Side-chain substitutions in a minibinder against a putative glyoxalase

The target was a putative glyoxalase/bleomycin resistance protein/dioxygenase from Actinomycetes.

Target sequence: MSTITDIRTVGITTADQDKAIAFYRDTLGFDVRLDVDGPTRWIEVAPPGGGVSLALEAGDRPTGEISETGIRFTVPDAAAERDALSSGGVSVGELLRWPGVPPMFTFDDPDGNRFVIIEQAS

Starting binder sequence: GMNAEEAKNSPELKKIIEKANRFLTALKAAYDSGEIDAEEFRYGYREFMIQLYVDLQRFKEKYQVALSIQELFTFVMEQVDKLQQ

Backbone model:
Amino acid sequence: MSTITDIRTVGITTADQDKAIAFYRDTLGFDVRLDVDGPTRWIEVAPPGGGVSLALEAGDRPTGEISETGIRFTVPDAAAERDALSSGGVSVGELLRWPGVPPMFTFDDPDGNRFVIIEQAS
Amino acid sequence: GMNAEEAKNSPELKKIIEKANRFLTALKAAYDSGEIDAEEFRYGYREFMIQLYVDLQRFKEKYQVALSIQELFTFVMEQVDKLQQ
């Protein structure tokens, strides 16, 4: 019987931690929960009030390569979010509307890490 | 890039259709057998649709397909429906 209580942190790879922080903080509106130096620089970001954080881990990210993270974010209005991200220069996929499922689209961070945004109506 | 006719006849899209059909077949079989209930089926169907969307978005980008994601999704679901009959 497992005693695991939570998924605390999910790692994603960035070639430039400063650029990644700027994206998540300034473009996505996330909080920078940790940014500490040590043998390696450890950075965690998350939506305000969210539980699970993303660790922005330094590593090799070949230019132009898309990495499907499997991470899904939720927003109250997917169409509005897509328009805002697109207007801010974020690479976004087309919005899908289909009966029986929430609207969704993809976006890429500056390193080509790909996420799916799914609408969660209040 | 691929025009609509090229995309609809491409081996790449046929593979996506086959994958979608296998997923949906397995999900329906689990529901029909009672292995999963209606709530579990709805959850699995949402996962199916997300995975199909991701596959089609990647296909459209890689081959610069002239169809919109909505048009691709509609075509694929029509083909899957035919296979399910």

All structures and effects on binding described here were computed predictions, not measurements.

The first trial made the substitution V54A in helix 3 of the binder, where the valine only grazed the target's E68 and V116. The variant's predicted engagement with the target remained steady. Alanine kept a marginal contact with E68, while binder Q57 gained a hydrogen bond to target T106. The valine had probably contributed too little to be missed, and the starting design remained the running best.

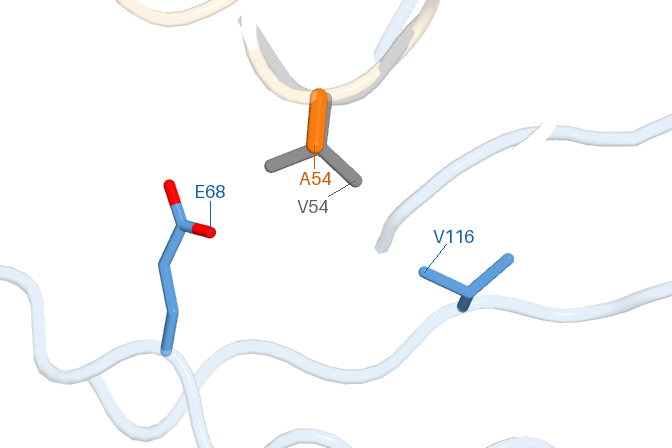
V54A beside target E68 and V116, with the old side chain in gray, the new one in orange and target residues in blue. Here and below, any dashes link polar atoms that lie close in one sampled model; only those that persist from model to model count as bonds in the text.

Trial 2 tested Q57E, also in helix 3, at a glutamine that lay just within reach of target G93, E94, T106 and R114. The substitution left predicted binding as it was and was not kept. Glutamate rested against T106 and hydrogen bonded to it. Its close resemblance to glutamine in length and shape may explain why the added charge was tolerated.

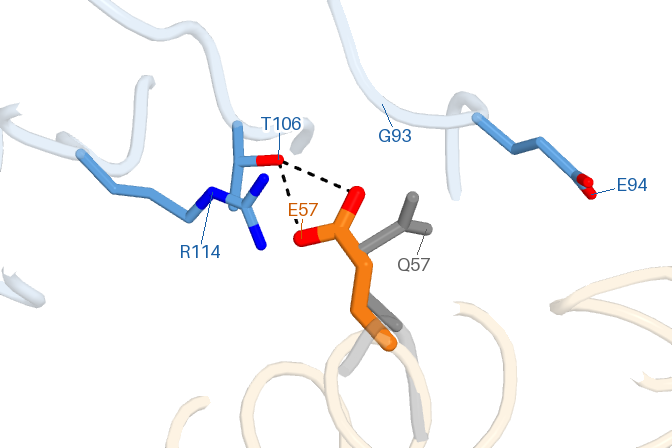
Q57E with target G93, E94, T106 and R114.

In trial 3, E47D shortened a helix 3 side chain that formed a salt bridge with target R72. As modelled, the variant was indistinguishable from the running best, so E47 stayed. Aspartate preserved the bridge, and binder I69 picked up a contact with target L96. Either acid could apparently bring its carboxylate close enough to the flexible arginine.

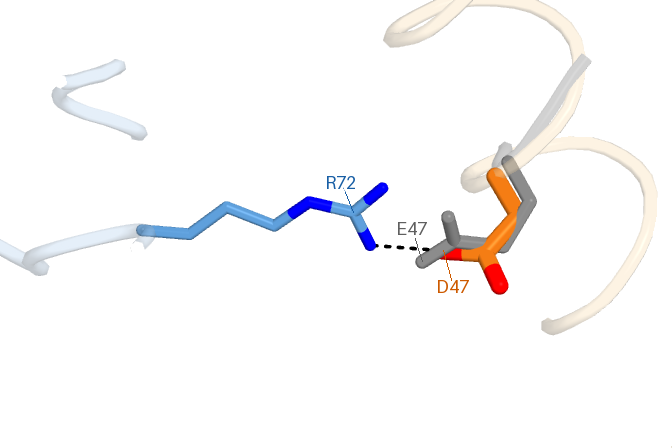
E47D with target R72.

Trial 4 introduced I69R in helix 4, where the isoleucine lay against target E94 and hydrogen bonded to it through its own backbone. Predicted engagement fell sharply, and the substitution was dropped. Arginine kept both interactions and formed a salt bridge with E94, while binder K60 lost its bridge to that residue and binder Q57 gained a hydrogen bond to target T106. These contacts did not explain so large a loss, although a long, charged side chain may fit poorly so near the target loop.

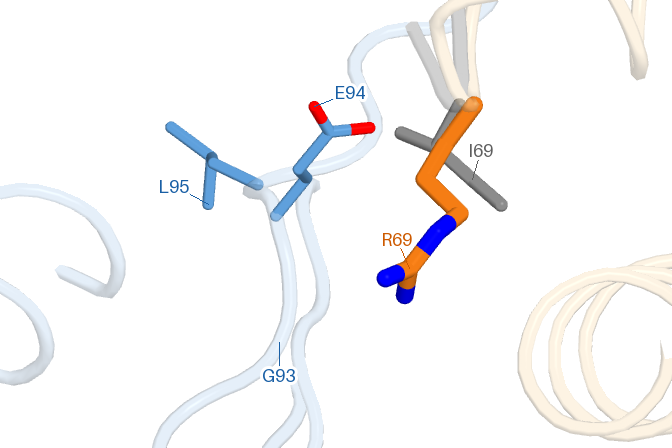
I69R with target G93, E94 and L95.

Trial 5 placed Q70F in helix 4, replacing a glutamine that hydrogen bonded to the backbone of target R97. The computed effect was to leave binding about where it stood, and Q70 was retained. Phenylalanine could not make that bond but leaned on target W98, and binder R58 came into contact with target E68. The new packing plausibly offset the lost polar interaction.

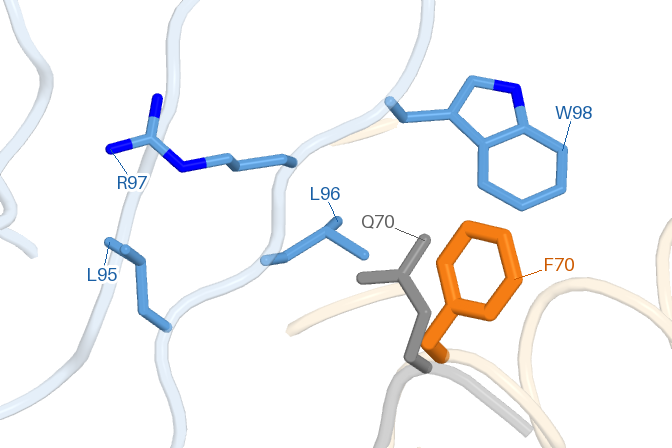
Q70F with target L95, L96, R97 and W98.

Trial 6, I69T, returned to the isoleucine beside target E94. The variant was predicted to bind about as tightly as the running best and was set aside. Threonine kept the backbone bond and packing and added a side-chain hydrogen bond to E94. Binder Q57 gained bonds to target T106 and R114, while binder K60 lost its bridge to E94 and binder T74 parted from target W98. Because the K60 bridge vanished here without a net penalty, its loss alone was unlikely to explain the arginine result.

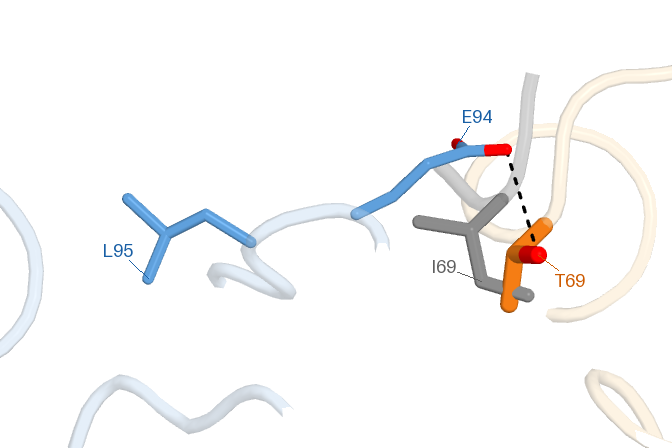
I69T with target E94 and L95.

In trial 7, F73E replaced a helix 4 phenylalanine that sat against target L96 and W98. Predicted engagement intensified, and this variant became the running best. Glutamate still touched both residues. Elsewhere, binder Y45 gained a hydrogen bond to W98 and binder Q57 gained one to target T106, although binder T74 lost contact with W98. A charged group is an unlikely partner for such hydrophobic residues, so the benefit may have come from removing the bulky ring and letting the target loop settle differently.

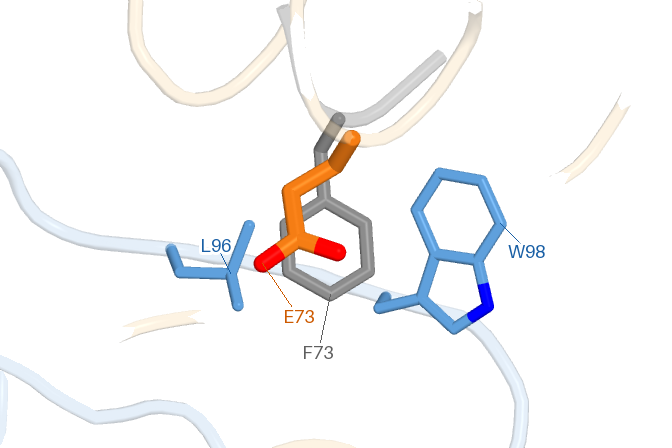
F73E with target L96 and W98.

Trial 8 added R46L to the design carrying E73. The arginine, in helix 3, had rested on target P102. The substitution made no appreciable difference to predicted binding and was not carried forward. Leucine touched both P102 and neighbouring V101, which suggested that nonpolar contact was sufficient here and that the arginine's charge mattered little.

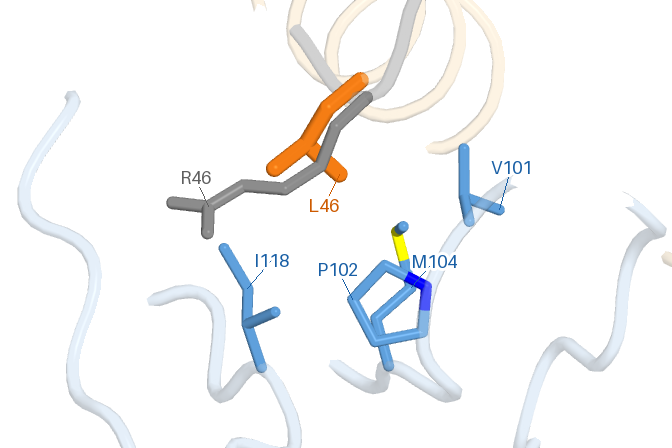
R46L with target V101, P102, M104 and I118.

Trial 9 tested M49W at a helix 3 methionine nestled against target W98 and V101. The variant was predicted to bind more loosely than the running best, so M49 stayed. Tryptophan kept both contacts and reached target L96, but binder I50 lost contact with target V116. The large, rigid indole may have disturbed packing that a flexible methionine could accommodate.

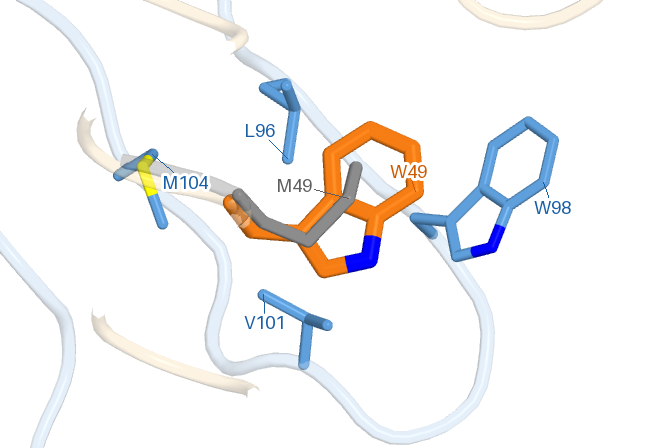
M49W with target L96, W98, V101 and M104.

In trial 10, Q57S shortened a glutamine that by now hydrogen bonded to target T106 and lay against both T106 and R114. Modelled engagement faded, and the substitution was rejected. Serine made no lasting contact with the target, and binder I50 again separated from target V116. Taken with the earlier tolerance of glutamate, this suggested that position 57 needed enough length to reach the target strand.

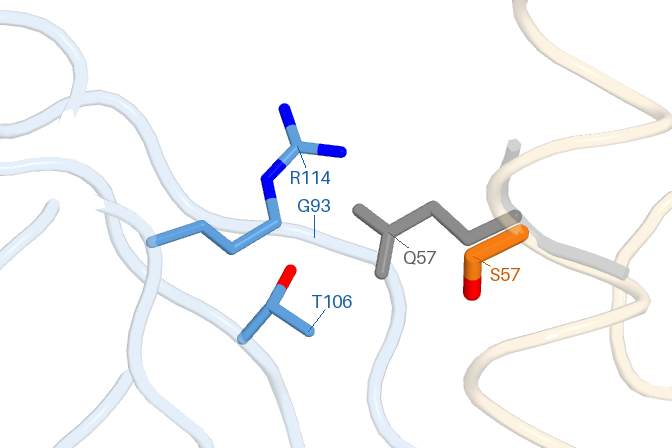
Q57S with target G93, T106 and R114.

Trial 11 repeated I69R, now alongside E73, with the isoleucine still making its backbone bond and side-chain contact to target E94. The predicted effect was to weaken binding greatly, and I69 was kept. Arginine added a salt bridge to E94, a contact with target L96 and a hydrogen bond to the backbone of target L95. However, binder Q70 lost its bond to target R97, binder E73 left L96, and binder I50 left target V116. Making room for arginine seemed to cost the surrounding interface more than its own contacts repaid.

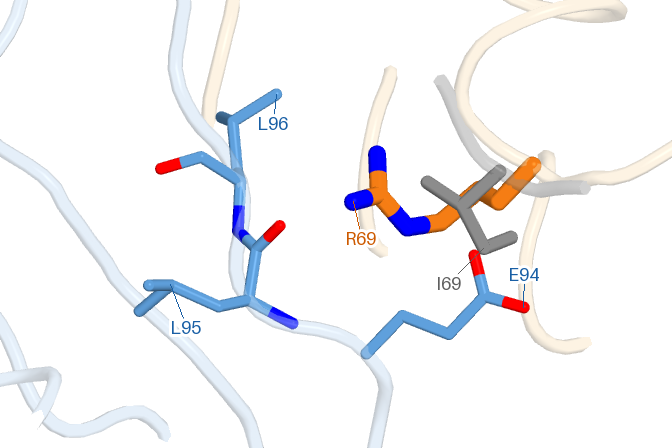
I69R with target E94, L95 and L96.

Trial 12 made Y45Q in helix 3, where the tyrosine hydrogen bonded to target W98 and pressed against target V101. The modelled complex was looser than the running best, and the variant was discarded. Glutamine only brushed V101, and a new contact between binder R46 and target I118 did not compensate. The penalty could have reflected loss of the ring, the hydrogen bond or both.

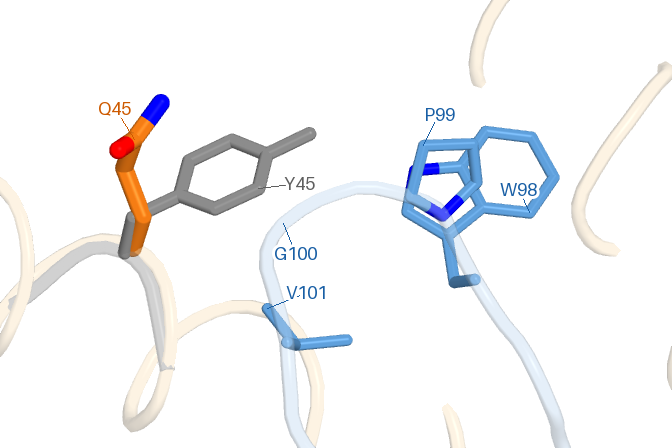
Y45Q with target W98, P99, G100 and V101.

In trial 13, V54L enlarged the helix 3 valine, which in the running best touched target E68. Predicted engagement grew stronger, and L54 joined E73 in a new running best. Leucine reached V116 on a target strand, while binder Q57 gained a hydrogen bond to target R114 and binder R58 met E68. The longer side chain probably covered hydrophobic surface that neither valine nor alanine could reach well.

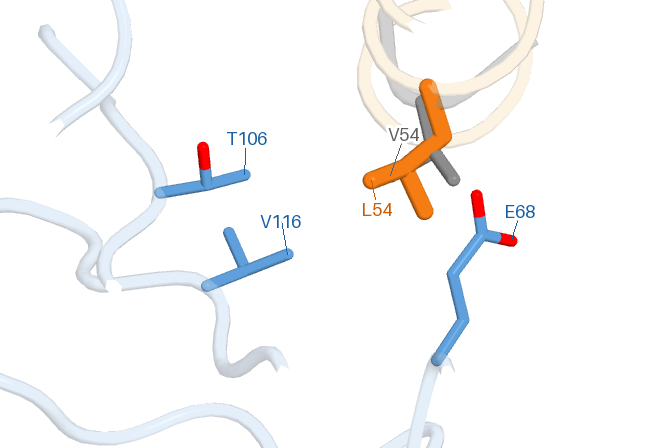
V54L with target E68, T106 and V116.

Trial 14 tested I69V, trimming one carbon from the isoleucine against target E94. This left computed binding essentially as it was, and the running best did not change. Valine preserved the backbone bond and packing, although binder K60 lost its salt bridge to E94. Isoleucine, threonine and valine are all compact and branched at the beta carbon, a shape that appeared to suit this site.

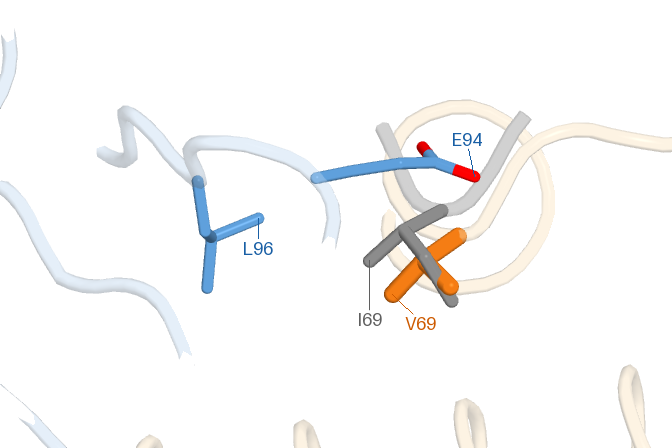
I69V with target E94 and L96.

Trial 15 introduced I50M in helix 3, where the isoleucine contacted M104 and I118 on the target's strands. In predicted affinity the variant could not be distinguished from the running best, and it was not adopted. Methionine kept those contacts and extended to target R72 and V116. The wider reach may have been offset by the cost of ordering a more flexible side chain.

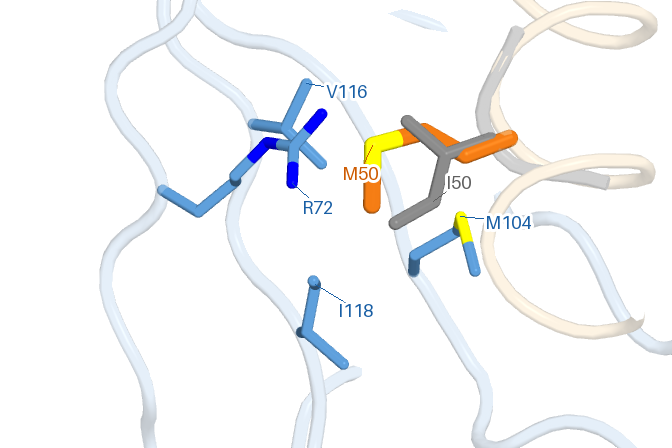
I50M with target R72, M104, V116 and I118.

In trial 16, E73T replaced the helix 4 glutamate lying against target L96 and W98. Engagement was predicted to intensify, and the variant, with T73 and L54, became the running best. Threonine kept both contacts, while binder Y53 settled against target E94 and gave up a hydrogen bond to the backbone of target T106. A small, neutral residue plausibly avoided both the bulk of phenylalanine and the cost of holding a charge against a hydrophobic surface.

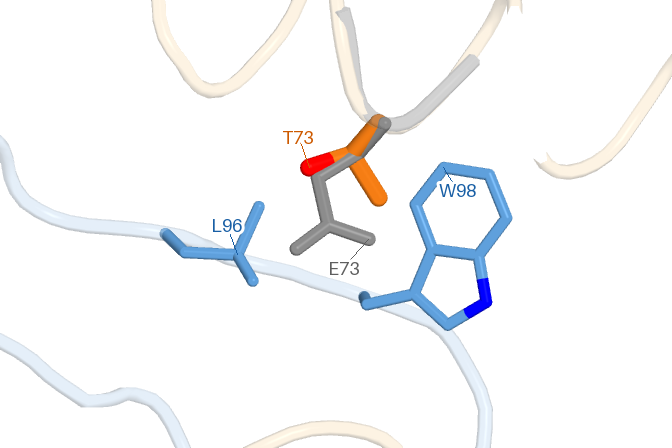
E73T with target L96 and W98.

Trial 17 made I50V at an isoleucine that now touched target R72, M104, V116 and I118. The substitution had little effect on expected binding, so I50 remained. Valine lost R72 but held the three hydrophobic partners. Together with the methionine result, this implied that the patch accepted nonpolar side chains of somewhat different sizes.

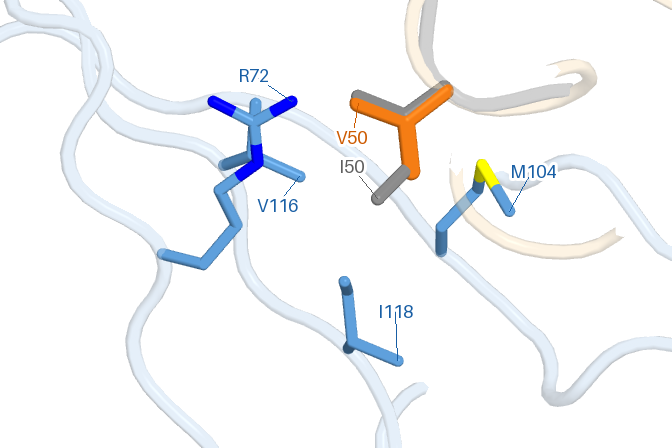
I50V with target R72, M104, V116 and I118.

Trial 18, Y45F, removed the hydroxyl from the tyrosine that bonded to target W98 and lay against target V101. The variant was predicted to be about as tight as the running best, and Y45 was retained. Phenylalanine lost the hydrogen bond but made close contact with both residues. Set beside the glutamine result, this pointed to the aromatic ring as the more important feature.

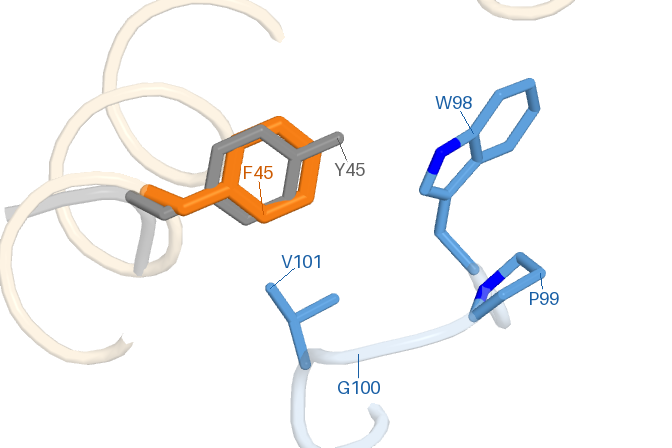
Y45F with target W98, P99, G100 and V101.

The best design overall was V54L/F73T relative to the start. Its interface was modelled with confidence, and it was predicted to bind far better than the starting design.

Final binder sequence: GMNAEEAKNSPELKKIIEKANRFLTALKAAYDSGEIDAEEFRYGYREFMIQLYLDLQRFKEKYQVALSIQELTTFVMEQVDKLQQ

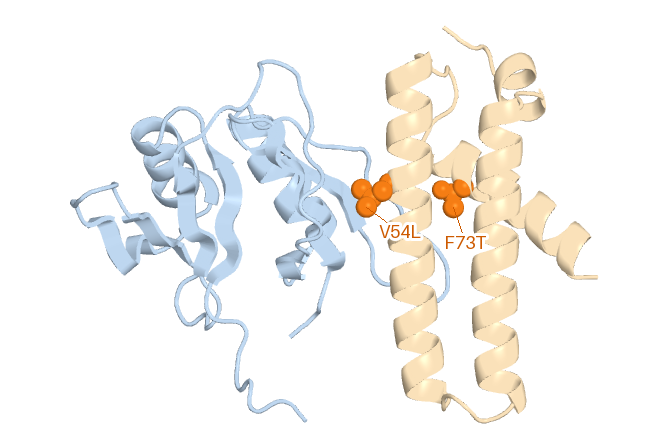
The whole final complex, with the target in pale blue, the binder in pale orange and the V54L/F73T side chains as orange spheres.

The predictions favored a binder that laid helix 3 across the target's strands and used helices 3 and 4 together to hold the loop from E94 to P102. On the strands, they favored a medium-sized nonpolar residue at binder position 50, against target M104, V116 and I118, leucine at position 54 to reach V116, and a polar side chain at position 57 long enough to bond with target T106. Binder Y53 spanned strand and loop, and salt bridges joined binder E47, R58, K60 and E61 to target R72, E68, E94 and R114, respectively. Either acid served at position 47 and the K60 bridge appeared dispensable, whereas Y53, R58 and E61 were never varied.

Along the loop, the predictions favored an aromatic ring at binder position 45, methionine over tryptophan at 49, a compact branched residue at 69 with its backbone bonded to target E94, and small, neutral threonine at 73, which shared target W98 with binder M77. Positions 46 and 70 each tolerated a hydrophobic replacement. The choices to avoid were arginine at 69 above all, followed by glutamine at 45, tryptophan at 49 and serine at 57. Additional contacts did not by themselves improve predicted binding, and they were best judged alongside what happened to the neighbouring side chains.